An exposed tyrosine on a beta strand stands out at this site on OmpA/MotB, a protein from Pseudomonadota. Around it lie an open sheet edge and helices bearing arginines and small hydrophobic residues.

Target sequence: MLKPEGRAKLDDLAGKVQGINLEVVIAVGHTDSTGAAAYNQALSVRRAEAVKAYLVSKGIESNRIYTEGKGLTQPVADNATREGRSKNRRVEVEVVGTRKN

Starting minibinder, 90 residues: SELEDLLEFAAPFLRYAEGGLSPEARARQQERLRRRYERARRRVPGYLFPKVTISEDELREILRALIRGEIPFIDRHFPEEAAFYRRLAQ

The two are predicted to dock like this:
Amino acid sequence: MLKPEGRAKLDDLAGKVQGINLEVVIAVGHTDSTGAAAYNQALSVRRAEAVKAYLVSKGIESNRIYTEGKGLTQPVADNATREGRSKNRRVEVEVVGTRKN
Amino acid sequence: SELEDLLEFAAPFLRYAEGGLSPEARARQQERLRRRYERARRRVPGYLFPKVTISEDELREILRALIRGEIPFIDRHFPEEAAFYRRLAQ
């Protein structure tokens, strides 16, 4: 059965991670500029933790996944436009590890 | 919003997936991982995997998938809630 497009990136990542000596996975959550900073900080952490839980469900150990929220503080697009705000509402995921022998 | 509802109602399952760590133990684990990341990014040139960006639509689908995976647990332990969770995860 074909996987939904919305999960394809993380499923691909989880598969690739099985082939390395994993050091750490980093998930950093972000929001757009709508709303209070404290609310957005908490929301960004929850977004990162959702990604962590999904990766755990795919076999990555929870003690290898770092999560952090940056709230509204690190936009990648213009918060004045609908499309820019949509790009800012995201989680960025990095993987650090070494090749297996 | 739909994302906020998914996050709220998935929250117990997210914590359960972490193996029941106390808040103190979880904070210690996060600090160890932060230090590991700081050390590693100084050493690693970044050639293994490009950074992946997960959109809000992708987050919603991830949360739906997590909730769907918990349906058997919900059926066994909270059967009166099962219809709600099935609808939420559609």

That tyrosine is target Y66. The binder began with its second helix across it, its strand paired along the sheet edge, and its first and third helices against the target's helices. Every structure here was computed, and every verdict on binding came from a predicted interface score, not an experiment. Each step swapped binder residues in the baseline, the best design so far.

## Step 1: first helix and strand

The swaps were L14->Y + K51->G + V52->A. L14 had rested on target A50, K51 had formed a salt bridge with target E92, and V52 had touched target K9 while pairing with V93.

The set was predicted to be tolerated, and the baseline stayed. Y14 spread over target E49, A50 and A53, while G51 lost the salt bridge. A52 kept the backbone hydrogen bond to V93, which needs no particular side chain. Gains and losses may have cancelled.

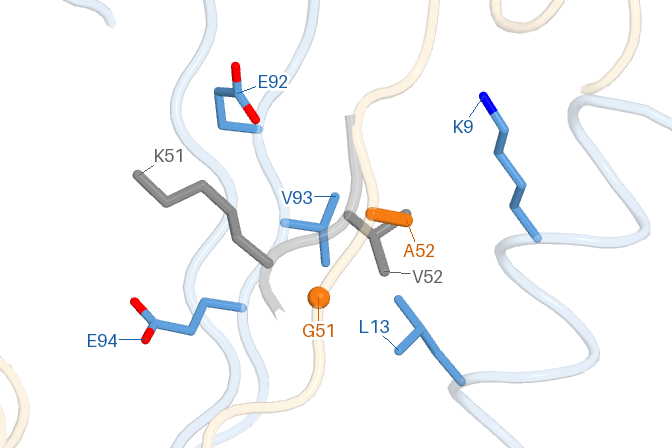
V52->A and K51->G near target K9, L13, E92 and V93, with old side chains gray, new ones orange and target residues blue. These views use one predicted model apiece and draw its polar contacts as dashes; the text goes by what most predictions agree on, which may be fewer bonds.

## Step 2: two glutamates

E18->A + E61->A replaced residues that had formed salt bridges with target K52 and R7, respectively.

The score hardly moved, so neither was kept. Both bridges vanished, while binder R68 found target E5. Exposed ion pairs compete with water, which may explain why these were dispensable.

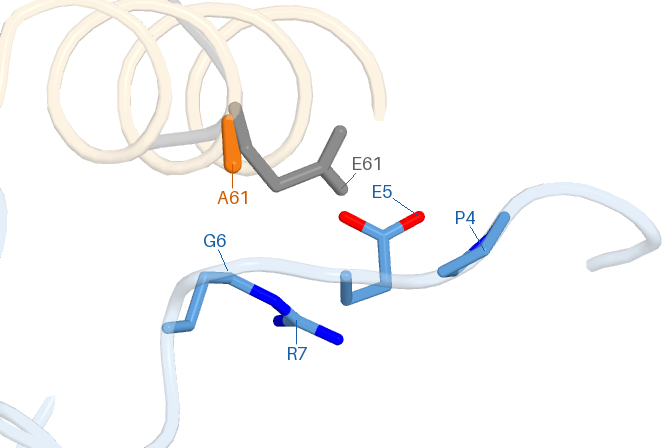
E61->A beside target P4, G6 and R7.

## Step 3: first and second helices

In L7->E + R36->M, the leucine had leaned on target R46. The arginine had paired with target E23, close to the like charge of R64.

This design was a better predicted binder and became the baseline. E7 formed salt bridges with target R46 and R47, and M36 still touched E23. Binder A10 and F13 also settled onto that target helix. An acid suits neighbouring arginines, though relief of repulsion near R64 could also have contributed.

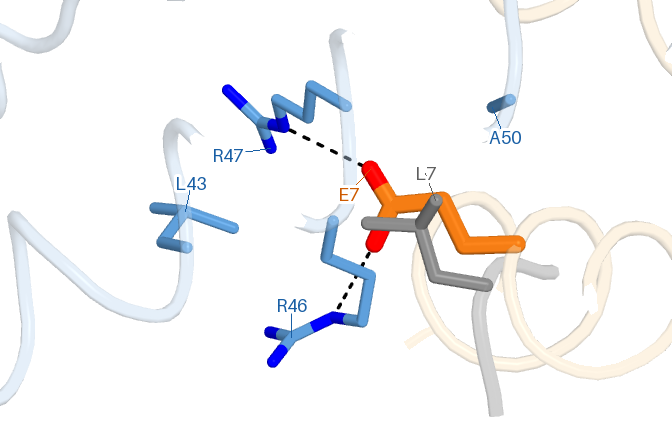
L7->E among target L43, R46, R47 and A50.

## Step 4: second and third helices

Next came M36->R + E58->Q. M36 had lain against target E23, and E58 had touched target G6 and formed a salt bridge with K9.

Predicted binding was about level, leaving the baseline in place. R36 regained its bridge, and Q58 hydrogen-bonded to K9. That arginine could return without evident cost hints that E7 drove the previous gain, although neither step isolated it.

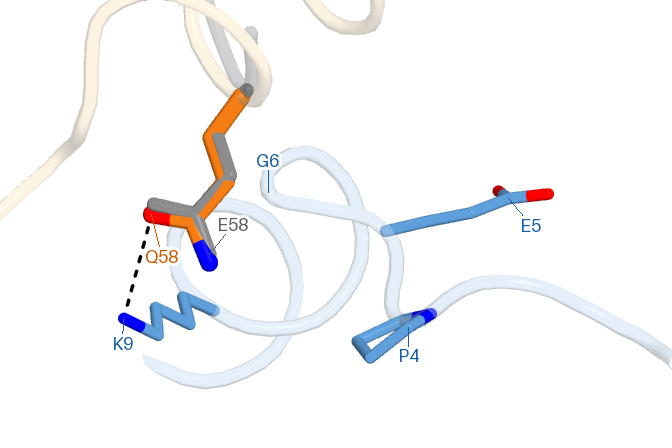
E58->Q near target G6 and K9.

## Step 5: along the first two helices

This step combined E7->F + L14->K + E18->D + L33->Y. E7 had bridged target R46 and R47, L14 had covered K52, A53 and V56, E18 had paired with K52, and L33 had lain on N63, R64 and Y66.

The combination was predicted to destabilize the complex severely and was dropped. F7 touched the arginines without balancing their charge, K14 lost steady contact, and the shorter D18 scarcely reached K52. Y33 gained a hydrogen bond to the N63 backbone. Losing both charge pairing and hydrophobic cover along the first helix probably explains the fall.

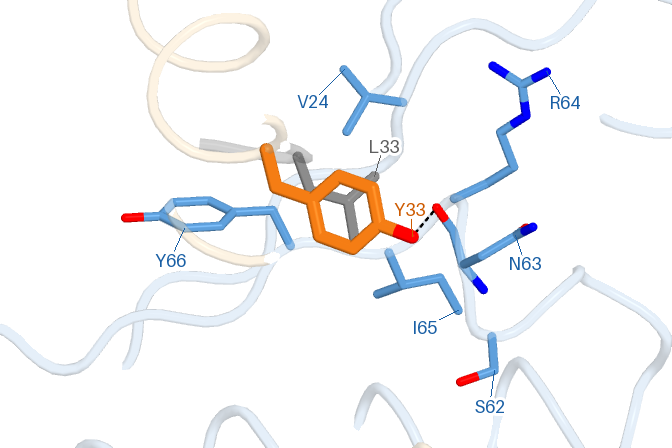
L33->Y beside target N63, R64 and Y66.

## Step 6: first and third helices

The swaps were L3->M + A10->F + E56->I. L3 had grazed target R47, A10 had sat on A50, and E56 had formed salt bridges with R47 and R89.

The result was inferior by the score and was discarded. M3 had no lasting contact, F10 reached target A50 and A53, and I56 lay against both arginines without pairing with them. Those lost bridges are a plausible cause, though the bulkier F10 may share the blame.

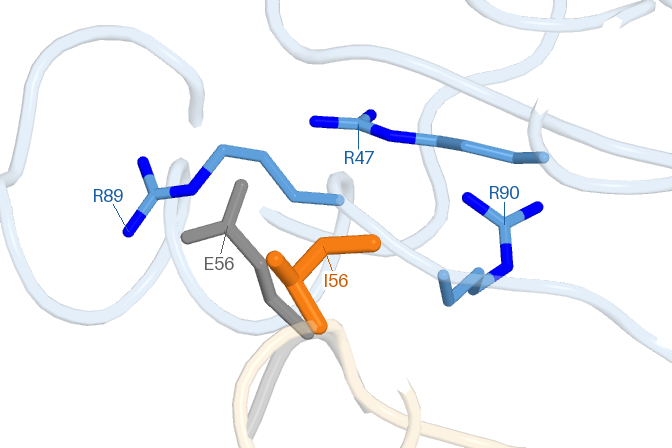
E56->I next to target R47, R89 and R90.

## Step 7: loop and strand

R43->Y + S55->G changed a loop arginine paired with target E23 and a strand serine that only brushed R89.

The pair was predicted to be damaging and was not kept. Y43 had no stable partner, G55 remained marginal, and binder E7 lost its bridge to target R46. The missing ion pairs or glycine's added flexibility could be responsible.

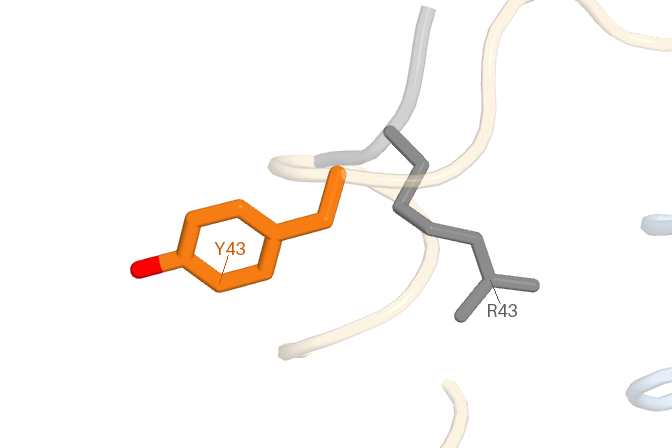
R43->Y with the old binder laid onto the new pose and no target residue close enough to draw.

## Step 8: over the sheet and helix

In R34->Y + L63->V, R34 had lain against target Y66 and L63 against target A50.

This was a poorer predicted binder, so the baseline held. Y34 still met Y66, but V63 hardly reached A50, and binder E7 again lost target R46. Valine is shorter than leucine and less comfortable in a helix, which may have loosened the fit.

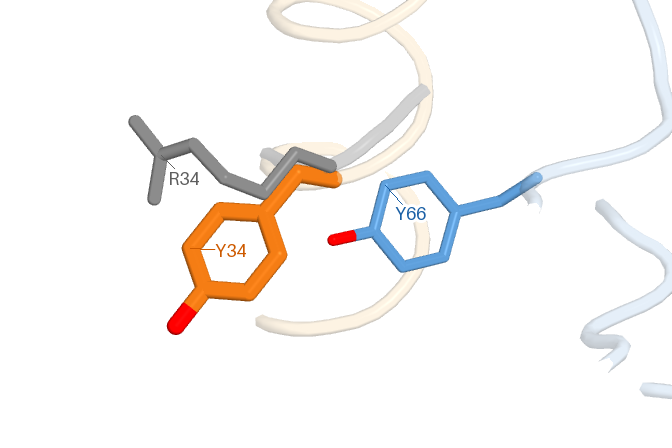
R34->Y against target Y66.

## Step 9: helices and strand

The swaps were M36->R + P50->I + I71->M + A83->P. Only M36 had a steady target contact, with E23.

Together they were predicted to stabilize the complex, and all entered the baseline. I50 packed against target L13 and K16 and made a backbone hydrogen bond with V95. R36 bridged E23, while M71 and P83 stayed off the interface. Proline lacks a backbone NH, whereas isoleucine has one and favors strands, so extended sheet pairing is the likeliest explanation, though it was not tested alone.

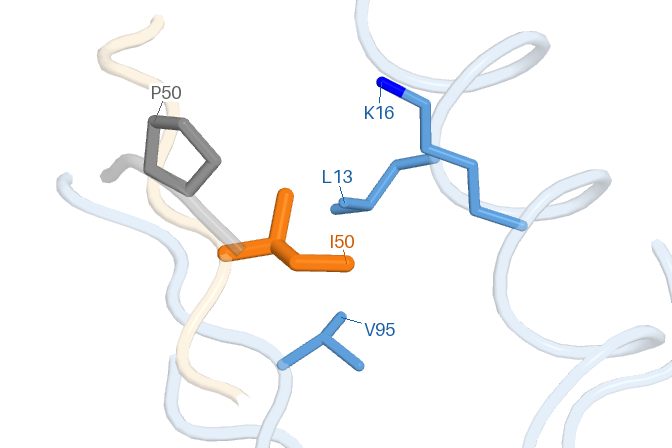
P50->I beside target L13, K16 and V95.

## Step 10: two helical acids

E8->R + E58->Q altered one glutamate with no steady target contact and another that bridged target K9 while sitting near acidic E5.

The pair was predicted to be tolerated but was not adopted. R8 stayed clear of the target, and Q58 hydrogen-bonded to K9. Shedding repulsion from E5 may have offset the lost salt bridge.

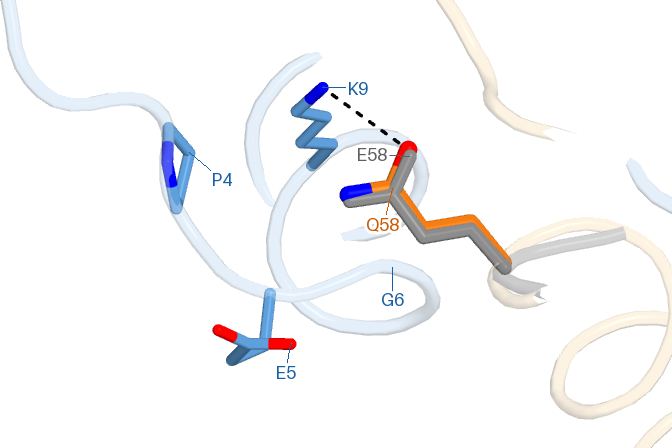
E58->Q among target E5, G6 and K9.

## Step 11: the third helix

I62->V + L66->V shortened two hydrophobic residues. I62 had contacted target G6, R7, L10 and Y54, and L66 had covered A53 and Y54.

The swaps were predicted to destabilize the complex and were rejected. V66 kept its partners, but V62 retained only Y54. This groove between target helices seems to need longer side chains.

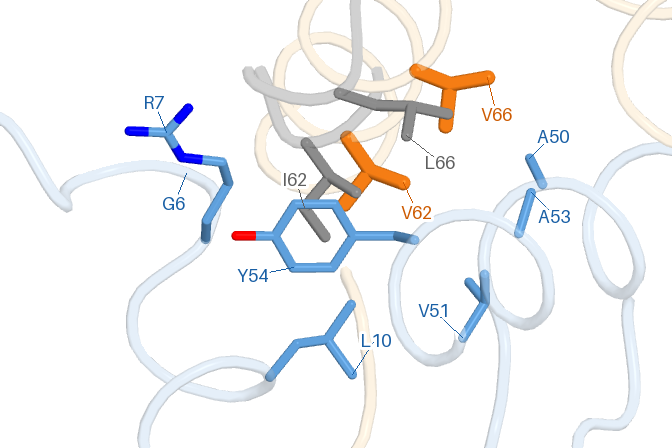
I62->V and L66->V facing target G6, R7, L10, A53 and Y54.

## Step 12: early in the second helix

In R26->Y + Q29->R, R26 had bridged target E49 near the positive K52, and Q29 had touched N63.

By the score this was a draw, and the baseline stood. Y26 hydrogen-bonded to target E49 and T67. R29 bonded to the S62 backbone but brought positive charge back near K52, so one polar arrangement apparently replaced an equivalent one.

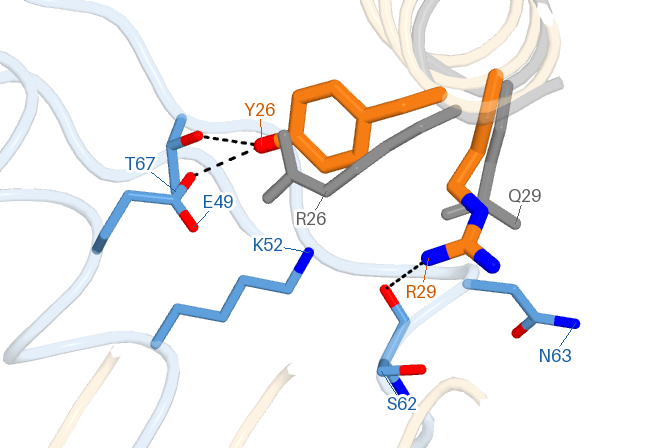
R26->Y and Q29->R near target E49, K52, S62, N63 and T67.

## Step 13: across the sheet

This step made R36->Y + Y37->W + Y47->R + A65->S. R36 had bridged target E23, and Y37 had covered V24, I26 and V96 while hydrogen-bonding to E94. Y47 had touched E23 and V96 through T98, and A65 had met R7.

The set was predicted to be tolerated and was left aside. Y36 nearly lost E23, but R47 of the binder took over that bridge. W37 lay on target I26 and Y66 without the E94 bond, and S65 stayed on R7. A new backbone bond between binder G46 and target R99 may have helped compensate.

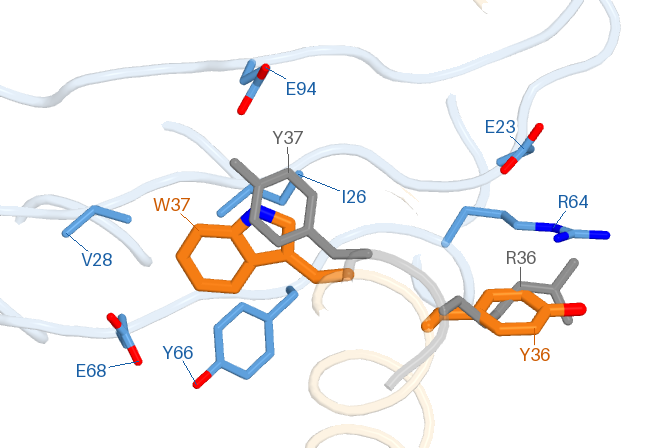
Y37->W and R36->Y near target E23, I26, Y66 and E94.

## Step 14: around the interface

The swaps were E7->Q + R34->H + L48->M + E58->D. E7 had bridged target R46 and R47, R34 had met Y66, L48 had paired with G97 and touched R99, and E58 had bridged K9.

Predicted binding was essentially unchanged, as was the baseline. Q7 lost its bridges, H34 and D58 kept their main partners, and M48 reached target I20 while still pairing with G97. Binder T53 also bonded to target E92. An acid at position 7 was evidently not essential in this company.

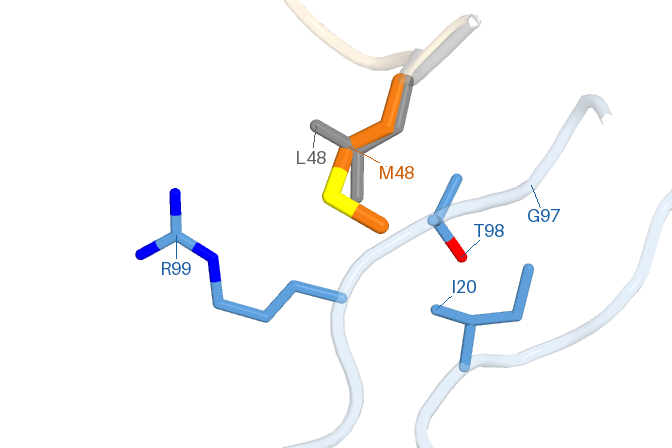
L48->M beside target I20, G97 and R99.

## Step 15: helical acids and the loop

E8->R + V44->G + E58->Q revisited step 10 with an added loop swap. Of these residues, only E58 had steadily touched the target, at E5, G6 and K9.

Again the score was about even, and nothing was carried forward. Q58 bonded to K9, while R8 and G44 had no steady partners. Binder Y47 slipped off target V96 and G97, apparently at little cost.

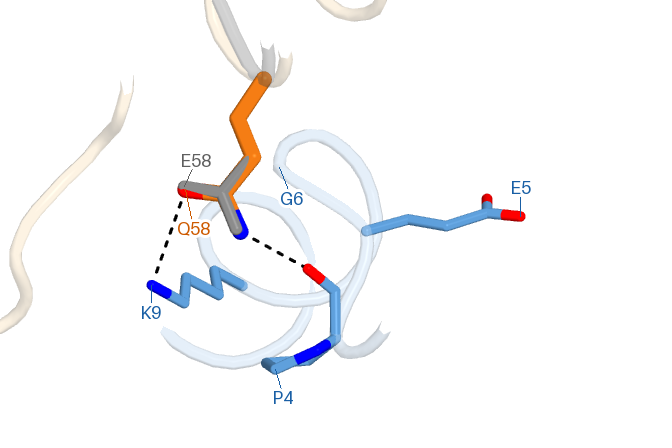
E58->Q near target E5, G6 and K9.

## Step 16: helices and strand edge

In L3->D + Y37->M + L48->F, L3 had only skimmed target R47. Y37 had covered the sheet and bonded to target E94, and L48 had paired with G97.

The design came out a poorer predicted binder and was dropped. D3 had no steady contact, and F48 gained packing on target I20 and T98. M37 lost the E94 bond, and binder Q30 lost a hydrogen bond to target T67. A looser second helix is plausible, but step 13 had tolerated losing the E94 bond.

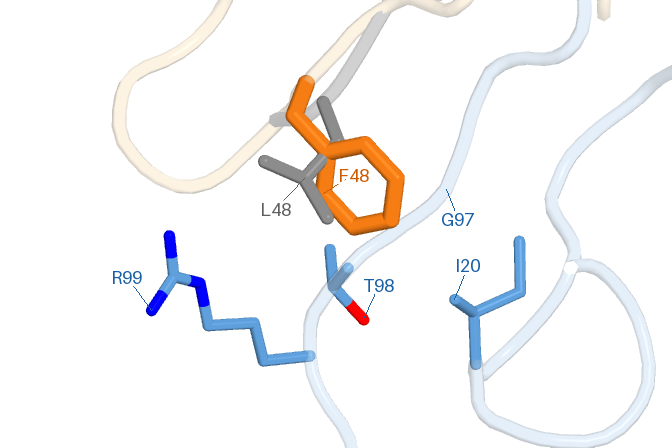
L48->F against target I20, G97, T98 and R99.

## Step 17: three helices

F13->L + Y37->W + E61->D followed. F13 had covered target A53, V56 and S57, Y37 had bonded to E94, and E61 had grazed P4.

This set was predicted to be damaging, so the baseline remained. L13 of the binder lost steady contact, W37 lay on target I26 and Y66, and D61 bonded to the G6 backbone. Since W37 was tolerated in step 13, losing the F13 ring is the stronger suspect, although the accompanying swaps differed.

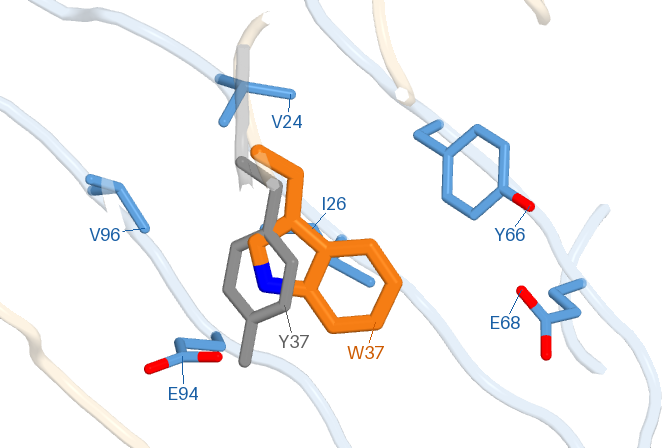
Y37->W near target I26, Y66 and E94.

## Step 18: helical acids and a proline

The swaps were E8->R + P12->I + E58->Q. Neither E8 nor P12 had steadily contacted the target, while E58 had bridged target K9 near E5.

The combination was predicted to be advantageous and became the baseline. Q58 bonded to K9, and R8 and I12 stayed off the target. Step 10 had made the other two swaps on the same baseline without gain, which points to P12->I. The contacts do not explain it, but removing a proline may have steadied the first helix.

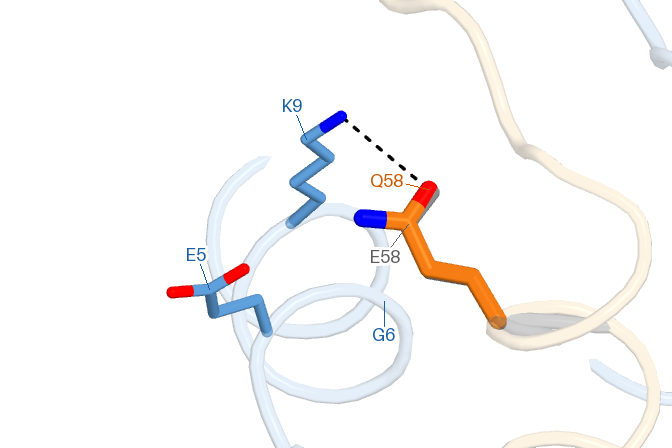
E58->Q beside target E5, G6 and K9.

## What the predictions favor

The best design came from step 18. It was a far better predicted binder than the start, with a confidently modelled interface, and carried L7->E + E8->R + P12->I + P50->I + E58->Q + I71->M + A83->P.

Final sequence: SELEDLERFAAIFLRYAEGGLSPEARARQQERLRRRYERARRRVPGYLFIKVTISEDQLREILRALIRGEMPFIDRHFPEEAPFYRRLAQ

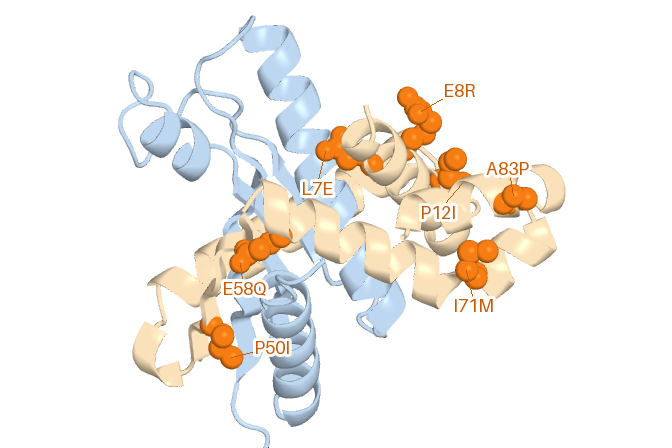
The final complex, with the target pale blue, the binder pale orange and side chains that differ from the start as orange spheres.

The predictions favor a binder strand at positions 48 to 54 that pairs with target G97, V95, V93 and V91, with a strand-forming hydrophobe at 50. On the target's helices, they favor substantial hydrophobic side chains: binder F13 and L14 over A53, I62 against L10 and Y54, and L63 and L66 alongside. Across the sheet, binder L33 and Y37 provide cover, with Q30 bonding to target T67.

Acids at binder 7 and 56 complement target R46, R47 and R89, although glutamine at 7 was tolerated in one combination. Binder 58 accepts an acid or an amide facing target K9, and the salt bridges from 18 and 61 appear optional.

Since the swaps came in groups, most of these preferences are inferences. They argue against proline in the pairing strand or at 12, shortening the hydrophobes at 13, 62 and 63, and placing nonpolar residues where acids meet the target's arginines.